# Fitting a minibinder to a YokE-like PH domain

On the YokE-like PH domain-containing protein from Bacillaceae, a stretch of beta strands and flanking loops forms a surface that mixes hydrophobic, polar and charged side chains. A 74-residue minibinder covers it, mostly with its second helix, while the first helix meets one edge.

Target sequence: MKANLGTIKEHLNSEEDILSTLYCVISFGYISRSGILAATNKRLLFCSDAMFGKGLKWEFKYTEIEDFSHTDGVVLEMSVIPFIKKITMNHGDDFIVFDNFSSPQNVQSFFKLVQSKQ

Starting binder: GKREALKEAIEKVKAAKVLDIITAAELIKAAGGDYEKASEIYFKMKMIFAVLIDLEDYLKELLEEVEKEEAENN

In silico complex, binder last:
Amino acid sequence: MKANLGTIKEHLNSEEDILSTLYCVISFGYISRSGILAATNKRLLFCSDAMFGKGLKWEFKYTEIEDFSHTDGVVLEMSVIPFIKKITMNHGDDFIVFDNFSSPQNVQSFFKLVQSKQ
Amino acid sequence: GKREALKEAIEKVKAAKVLDIITAAELIKAAGGDYEKASEIYFKMKMIFAVLIDLEDYLKELLEEVEKEEAENN
């Protein structure tokens, strides 16, 4: 089951609006899940795809996000792969990476939107 | 029994996760600096890895249920 806007809407509070979304992969610790990342008027919300198990949800309040950054390039087994966009942040003890965007042209505007909410 | 089969399946999924990364890294090296090809290989590797983690978590949930049932029947 691929996550979509409906998946995000199921988790919204009253008077909460979706402002922008990206389809991507979230990674932190042992977690790596594909899904939809939404910036709302209240928080960042990630809802995962569910292929075999249950869909998962992560919430990040804008005031709890630190070191929110947009960079290019990743390292895989000592190889550098440029032009792969990523967004990184710290949340509590977790260093969180969003990458693998299906619409990479929308990443910069999403990033600036989230910065304006911090 | 069910418990041993689930443990073996989980170990095979963990091995597949490692193979996914290693294979992608080798294919990227073979691409010889072709950044578009390297990006495509990386994209596919990340999607496969996410699917394998979804599967691993599901199998672990099944294993927990089996172990809970066995504990209750002792």
């Amino acid at each position: 089951m691929k996550a979509n806007l409906g998946t995000i809407k199921e988790h919204l509070n009253s008077e909460e609006d979706i402002l922008s979304t990206l389809y991507c992969v979230i990674s932190f610790g042992y977690i790596s899940r594909s899904g939809i990342l939404a910036a709302t008027n209240k928080r960042l919300l990630f809802c995962s795809d569910a292929m075999f198990g249950k869909g998962l949800k992560w919430e990040f309040k804008y005031t709890e996000i630190e070191d929110f950054s947009h960079t290019d390039g990743v390292v895989l087994e000592m190889s550098v792969i440029p032009f792969i966009k990523k967004i990184t942040m710290n949340h509590g003890d977790d260093f969180i990476v969003f990458d693998n965007f299906s619409s990479p042209q929308n990443v910069q505007s999403f990033f600036k939107l989230v910065q304006s909410k911090q | 029994g069910k418990r041993e089969a689930l443990k073996e399946a989980i170990e095979k999924v963990k091995a597949a996760k490692v193979l996914d990364i290693i294979t992608a890294a080798e294919l990227i090296k073979a691409a010889g600096g072709d950044y578009e090809k390297a990006s495509e290989i990386y994209f596919k590797m990340k999607m496969i890895f996410a699917v394998l983690i979804d599967l691993e978590d599901y199998l672990k949930e099944l294993l927990e249920e089996v172990e809970k049932e066995e504990a209750e029947n002792n």

All structures and binding effects here are computed, and none has been tested in an experiment. Each candidate mutates the best binder so far, called the reference, and is compared with it.

## 1. What does F43Q do in helix 2?

Result: It ranks about the same, so the starting design remains the reference. The binder's F43 rests against target N100 and also makes a backbone hydrogen bond to it. Glutamine keeps the packing without the bond, suggesting that neither the ring nor that bond is essential.

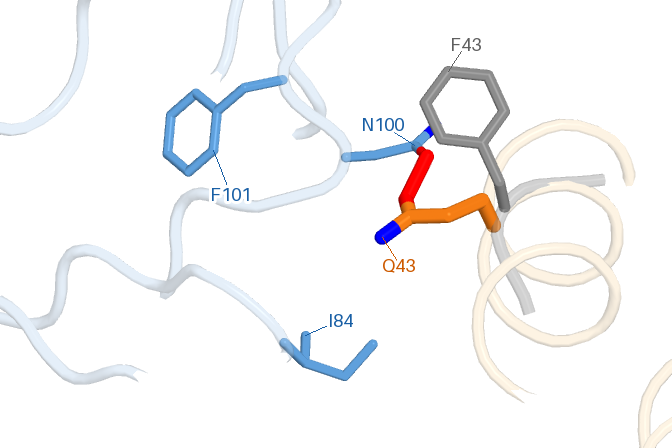
F43Q near target I84, N100 and F101, with the old side chain in gray, the new one in orange and target residues in blue. Only one of the repeated predictions is pictured each time, with dashes for its possible hydrogen bonds; only those that persist from model to model count as bonds in the text.

## 2. How do S39F and Y42S fare together?

Result: The pair ranks far worse. In the reference, binder S39 only grazes the target, while Y42 nestles among target V74, I81 and I84 and hydrogen-bonds to D99. The candidate cannot be placed reliably. Losing the tyrosine is a plausible cause, but the bulky new phenylalanine could also interfere.

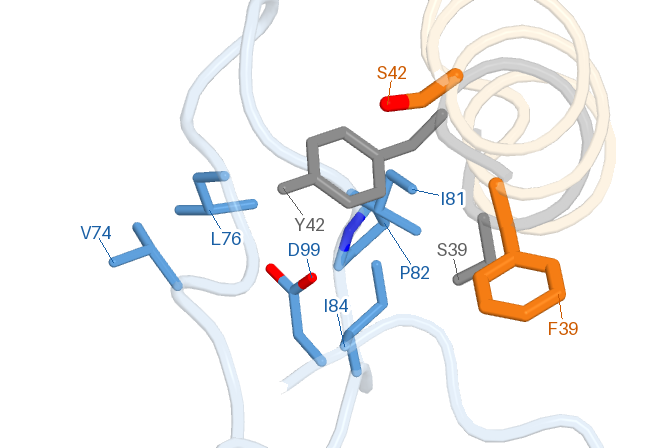
S39F and Y42S with target V74, I81, I84 and D99.

## 3. What happens with L55V?

Result: Binding is predicted to weaken sharply. The binder's L55 lies against F52 in a target loop, and with valine no dependable binding arrangement emerges. Valine is still hydrophobic, but it is shorter and less suited to a helix.

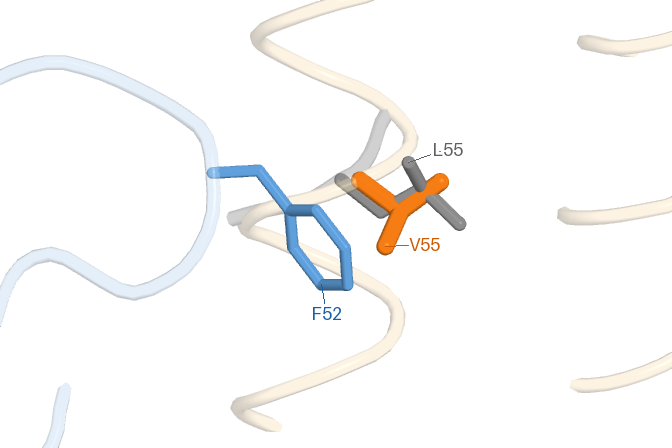
L55V laid onto the reference pose, beside target F52.

## 4. What about L55Q?

Result: This candidate also ranks far worse, and its placement is uncertain. Glutamine has enough length but ends in a polar amide. Together, the two substitutions suggest that target F52 needs both the reach and the nonpolar surface of leucine.

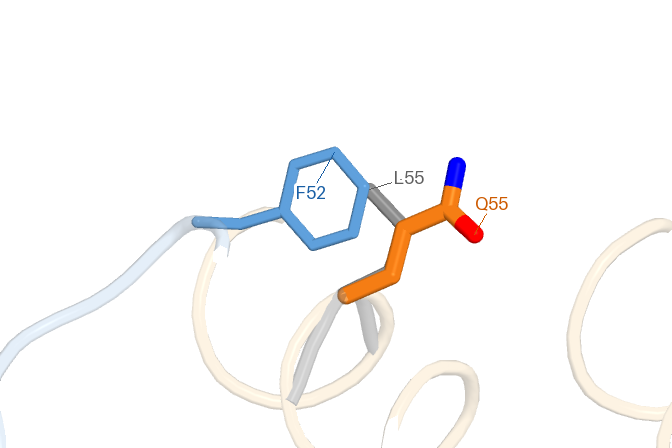
L55Q superimposed on the reference pose, with target F52.

## 5. How does I53D affect binding?

Result: It is predicted to strengthen binding greatly, and it becomes the reference. Isoleucine at this helix 2 position simply leans on target S32. Aspartate hydrogen-bonds to that residue's backbone and forms a salt bridge with target R33. A carboxylate appears to suit this polar, positively charged stretch of strand much better than a hydrocarbon does.

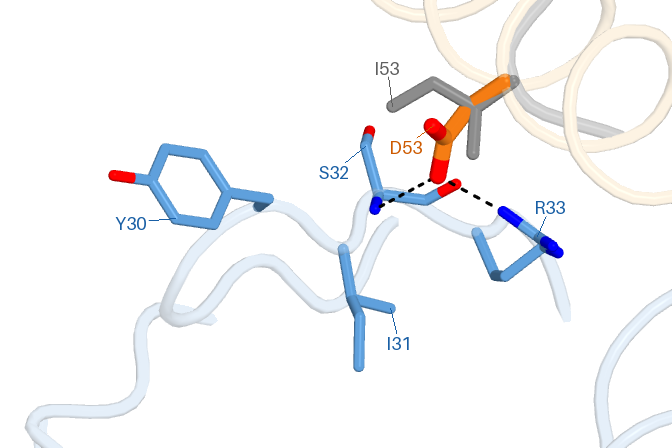
I53D alongside target Y30, I31, S32 and R33.

## 6. What do I28L and K29G do in helix 1?

Result: They rank worse. Both original residues only skim the target, around L76, S79 and I81. Leucine still brushes I81, glycine has no lasting contact, and binder A25 loses its packing against target L76 and E77. Glycine may loosen the helix, though the two mutations are not tested separately.

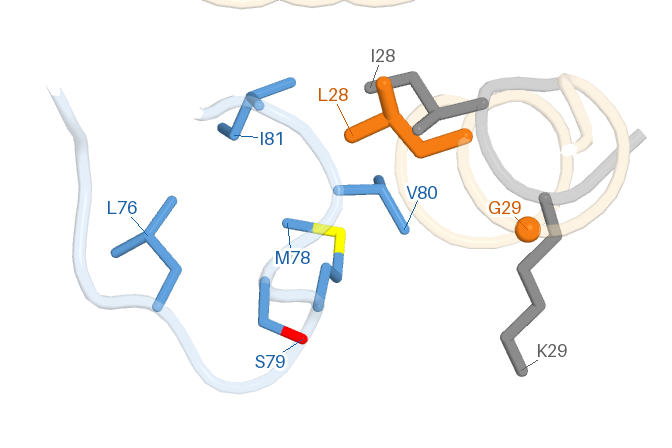
I28L and K29G near target L76, S79 and I81.

## 7. How does M47Q compare?

Result: Predicted binding weakens. The binder's M47 fits against target Y23 and S34, whereas glutamine makes only glancing contact with V25, S34 and N100. Packing by binder A25 and S39 disappears too. Methionine's flexible, nonpolar chain probably fits this patch better than an amide of similar size.

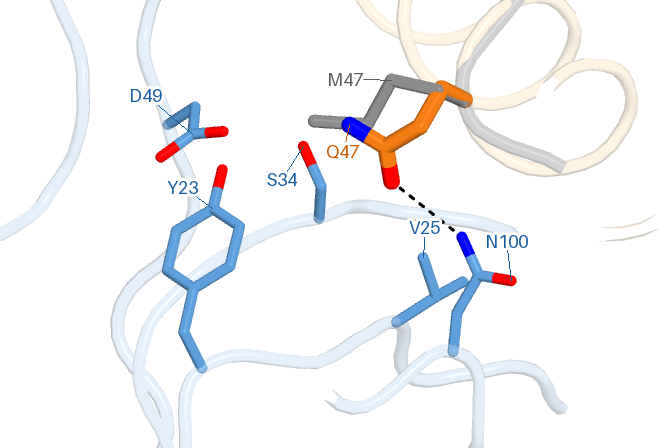
M47Q with target Y23, V25, S34 and N100.

## 8. What comes of combining I21Y and K46V?

Result: The combination ranks worse. In helix 1, tyrosine turns a faint contact with target E77 into packing. In helix 2, valine keeps lysine's packing against target V25 and N100 but loses the hydrogen bond to S27 and the salt bridge to D99. Those losses may explain the drop, although helix 1 contacts also rearrange.

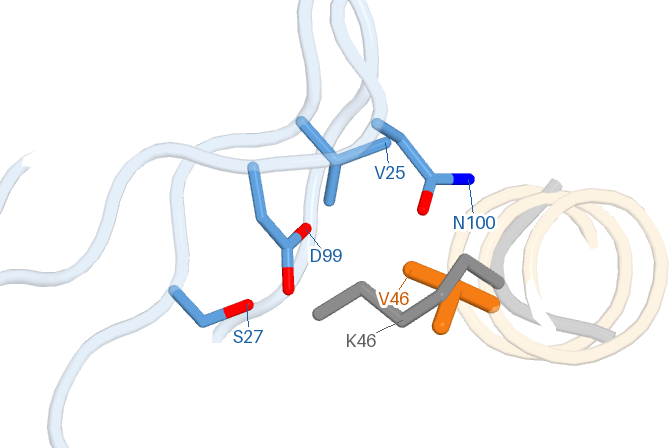
K46V facing target V25, S27, D99 and N100.

## 9. What does K46R change?

Result: It is predicted to weaken binding. Arginine retains lysine's interactions with target V25, S27, D99 and N100, and even adds a hydrogen bond to S32. The contacts do not explain the decline.

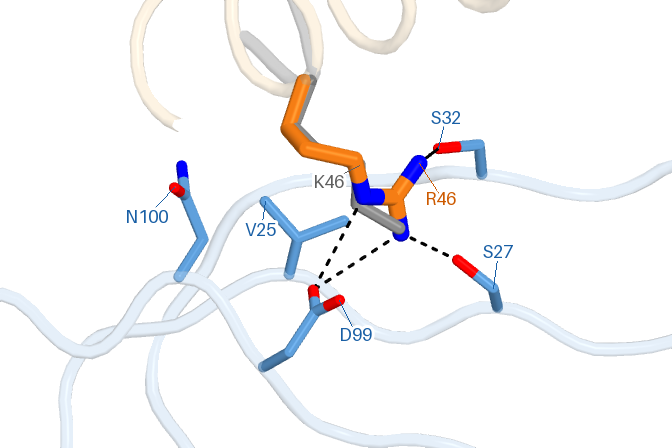
K46R among target V25, S27, S32, D99 and N100.

## 10. Where does I21K rank?

Result: It ranks worse than the reference. The binder's I21 lightly touches target L76 and E77, and lysine finds no steady partner despite the acidic E77. New contacts form elsewhere, but binder A25 loses target L76 and E77, and binder Y42 loses target I81. The cost may come from a shift in how the binder sits.

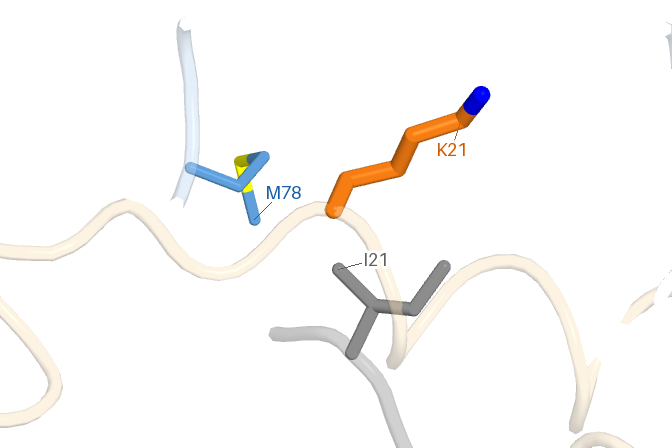
I21K near target M78, with the previous binder laid onto the new pose.

## 11. What is the effect of Y35K?

Result: It ranks better and joins I53D in the reference. Early in helix 2, tyrosine contacts target P82 and F83. Lysine keeps only F83, which binder A38 now meets as well, while binder S39 loses target I84. The slimmer side chain may let the helix settle against the F83 ring.

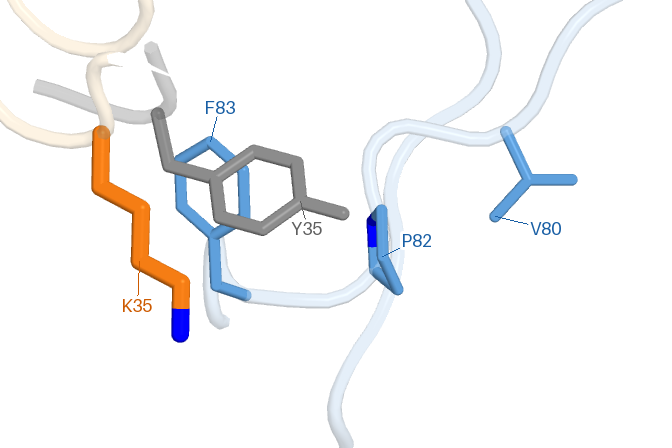
Y35K beside target V80, P82 and F83.

## 12. How does the binder respond to F49H?

Result: Predicted binding is essentially unchanged, and the reference keeps F49. Phenylalanine presses against target S32, while histidine hardly reaches it. That packing seems to contribute little.

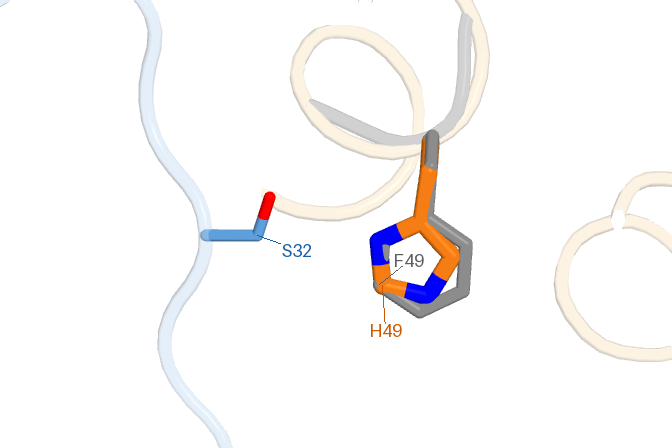
F49H next to target S32.

## 13. What follows from Y42K and Y58V?

Result: The candidate ranks far worse and has no trustworthy bound structure. It removes both the binder's Y42, which joins a hydrophobic cluster and bonds to target D99, and its Y58, which covers target F52 and G53. Either loss could be responsible.

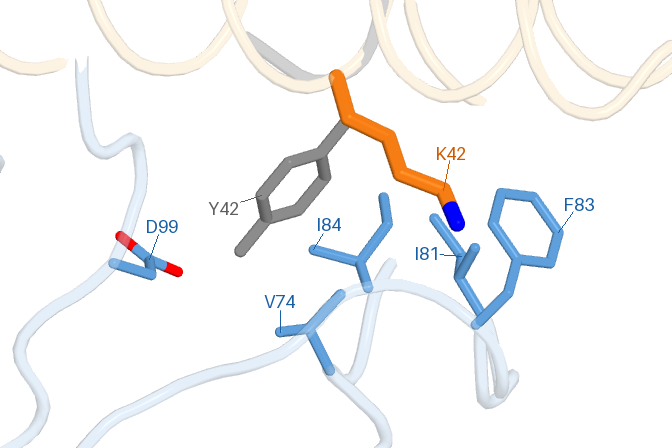
Y42K laid onto the reference pose, with target V74, I81, I84 and D99.

## 14. How do L55P and Y58W perform?

Result: They are predicted to weaken binding greatly. Both original residues contact target F52, and the candidate's position on the target is unresolved. Proline tends to break helices, and binder position 55 has already proved sensitive, so L55P is the likelier cause. The tryptophan's own effect is unknown.

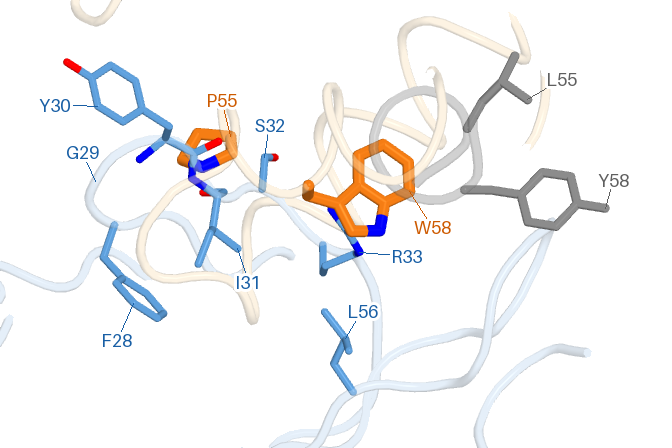
L55P and Y58W overlaid on the reference pose, with target residues including Y30, S32, R33 and L56.

## 15. What does K46R do with Y35K in place?

Result: It again ranks worse. Arginine reproduces lysine's contacts, this time without the extra bond to target S32. Perhaps the broad guanidinium group fits less comfortably than lysine's compact tip, but the contacts reveal no cause.

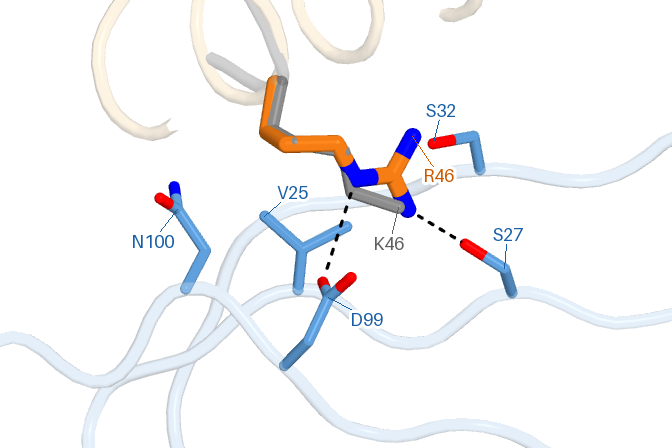
K46R surrounded by target V25, S27, S32, D99 and N100.

## 16. What happens when K35I accompanies A50Y?

Result: Predicted binding falls steeply, and no convincing complex emerges. In the reference, binder K35 meets target F83, and the small binder A50 sits against target R33. A tyrosine there might crowd the interface, though K35I could share the blame.

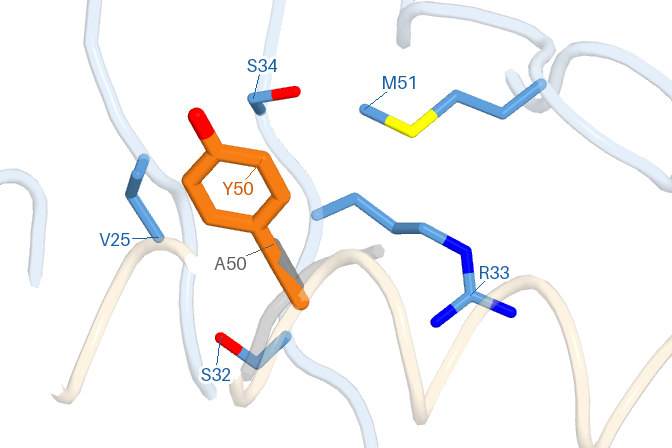
A50Y with target V25, S32, R33, S34 and M51.

## 17. How do K35W and D57Y play out?

Result: Together they rank worse. Tryptophan extends the contact with target F83 across V80, I81 and P82. Tyrosine reaches target L56 but gives up aspartate's salt bridge to target R33. The lost charge pair may outweigh the added packing, or the tryptophan may itself be unhelpful.

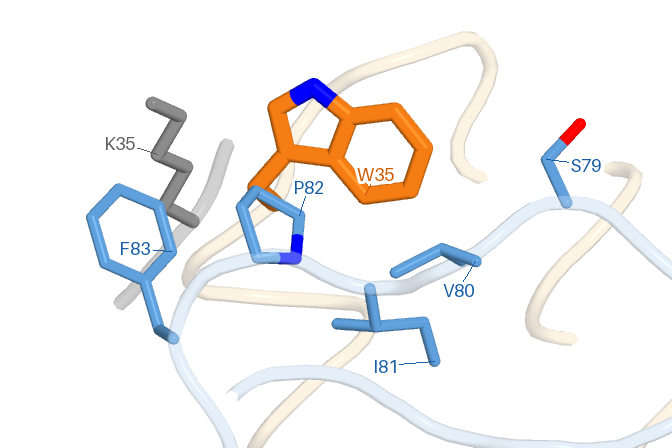
K35W beside target V80, I81, P82 and F83.

## 18. What does D54L do?

Result: It ranks far worse. The binder's D54 hydrogen-bonds to the backbone of the target loop at M51, F52 and G53. Leucine packs against target R33, A50 and M51 but cannot make those bonds, and binder L55 moves from target F52 to M51. The loop appears to need a hydrogen-bond acceptor here.

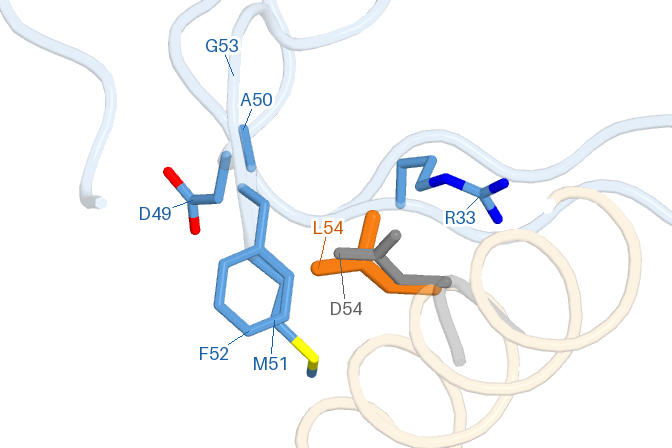
D54L with target R33, A50, M51, F52 and G53.

## 19. How do V51Y and D54E fare as a pair?

Result: They are predicted to strengthen binding, and both enter the reference. Where valine only brushes the target loop, tyrosine packs against M51 and hydrogen-bonds to D49. Glutamate preserves aspartate's bonds to the loop backbone and adds contact with target A50. Both mutations plausibly improve the fit, but their contributions cannot be separated.

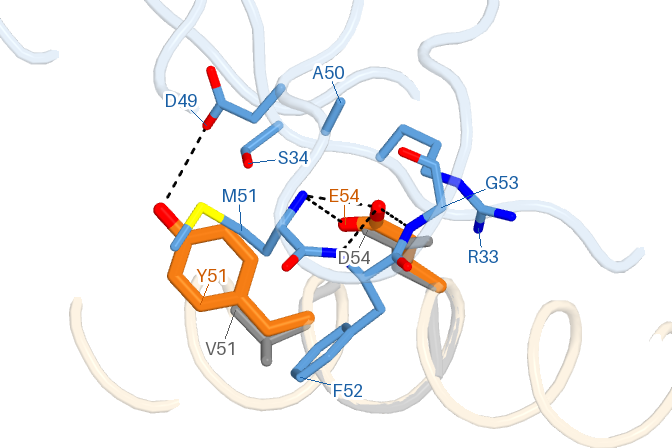
V51Y and D54E with target R33, D49, A50, M51, F52 and G53.

## The final design

The best design is candidate 19, which carries Y35K, V51Y, I53D and D54E. It ranks far better than the start, and its interface is predicted with confidence.

Final binder: GKREALKEAIEKVKAAKVLDIITAAELIKAAGGDKEKASEIYFKMKMIFAYLDELEDYLKELLEEVEKEEAENN

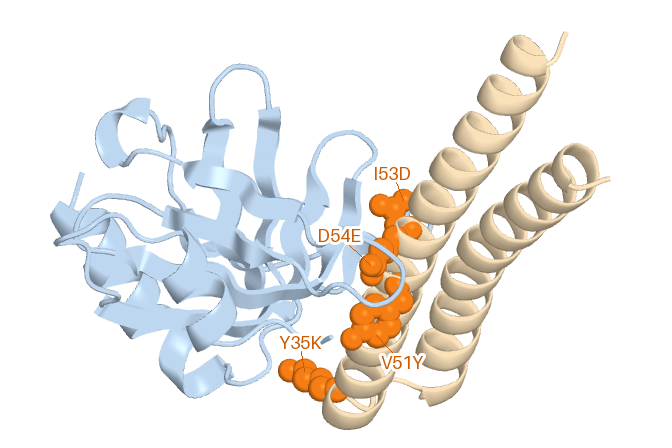
The final complex, with the target in pale blue, the binder in pale orange and the mutated side chains as orange spheres.

## What this target wants from a binder

The predictions favor a helix that presents carboxylates to target R33 and the nearby loop. Aspartate at binder position 53 gives the clearest gain from a single mutation. Position 54 suits an acidic side chain that bonds to the backbone of target M51 through G53, with glutamate doing well alongside tyrosine at binder position 51. The binder's D57 salt bridge also looks worth keeping, on less direct evidence.

Around these polar contacts, the models prefer leucine at binder position 55 against target F52, methionine at 47 against target Y23 and S34, and lysine at 46 toward target S27 and D99. Lysine also outranks tyrosine at binder position 35. The binder's Y42, Y58 and small A50 may matter too, although they change only in paired mutations. Its positions 43 and 49 tolerate the polar replacements tried.

The predictions argue against a hydrophobic residue at binder position 54, a shorter or polar one at 55, glutamine at 47, arginine at 46 and lysine at 21. Proline or glycine within the helices also calls for caution, as does judging a mutation only by the contacts it adds.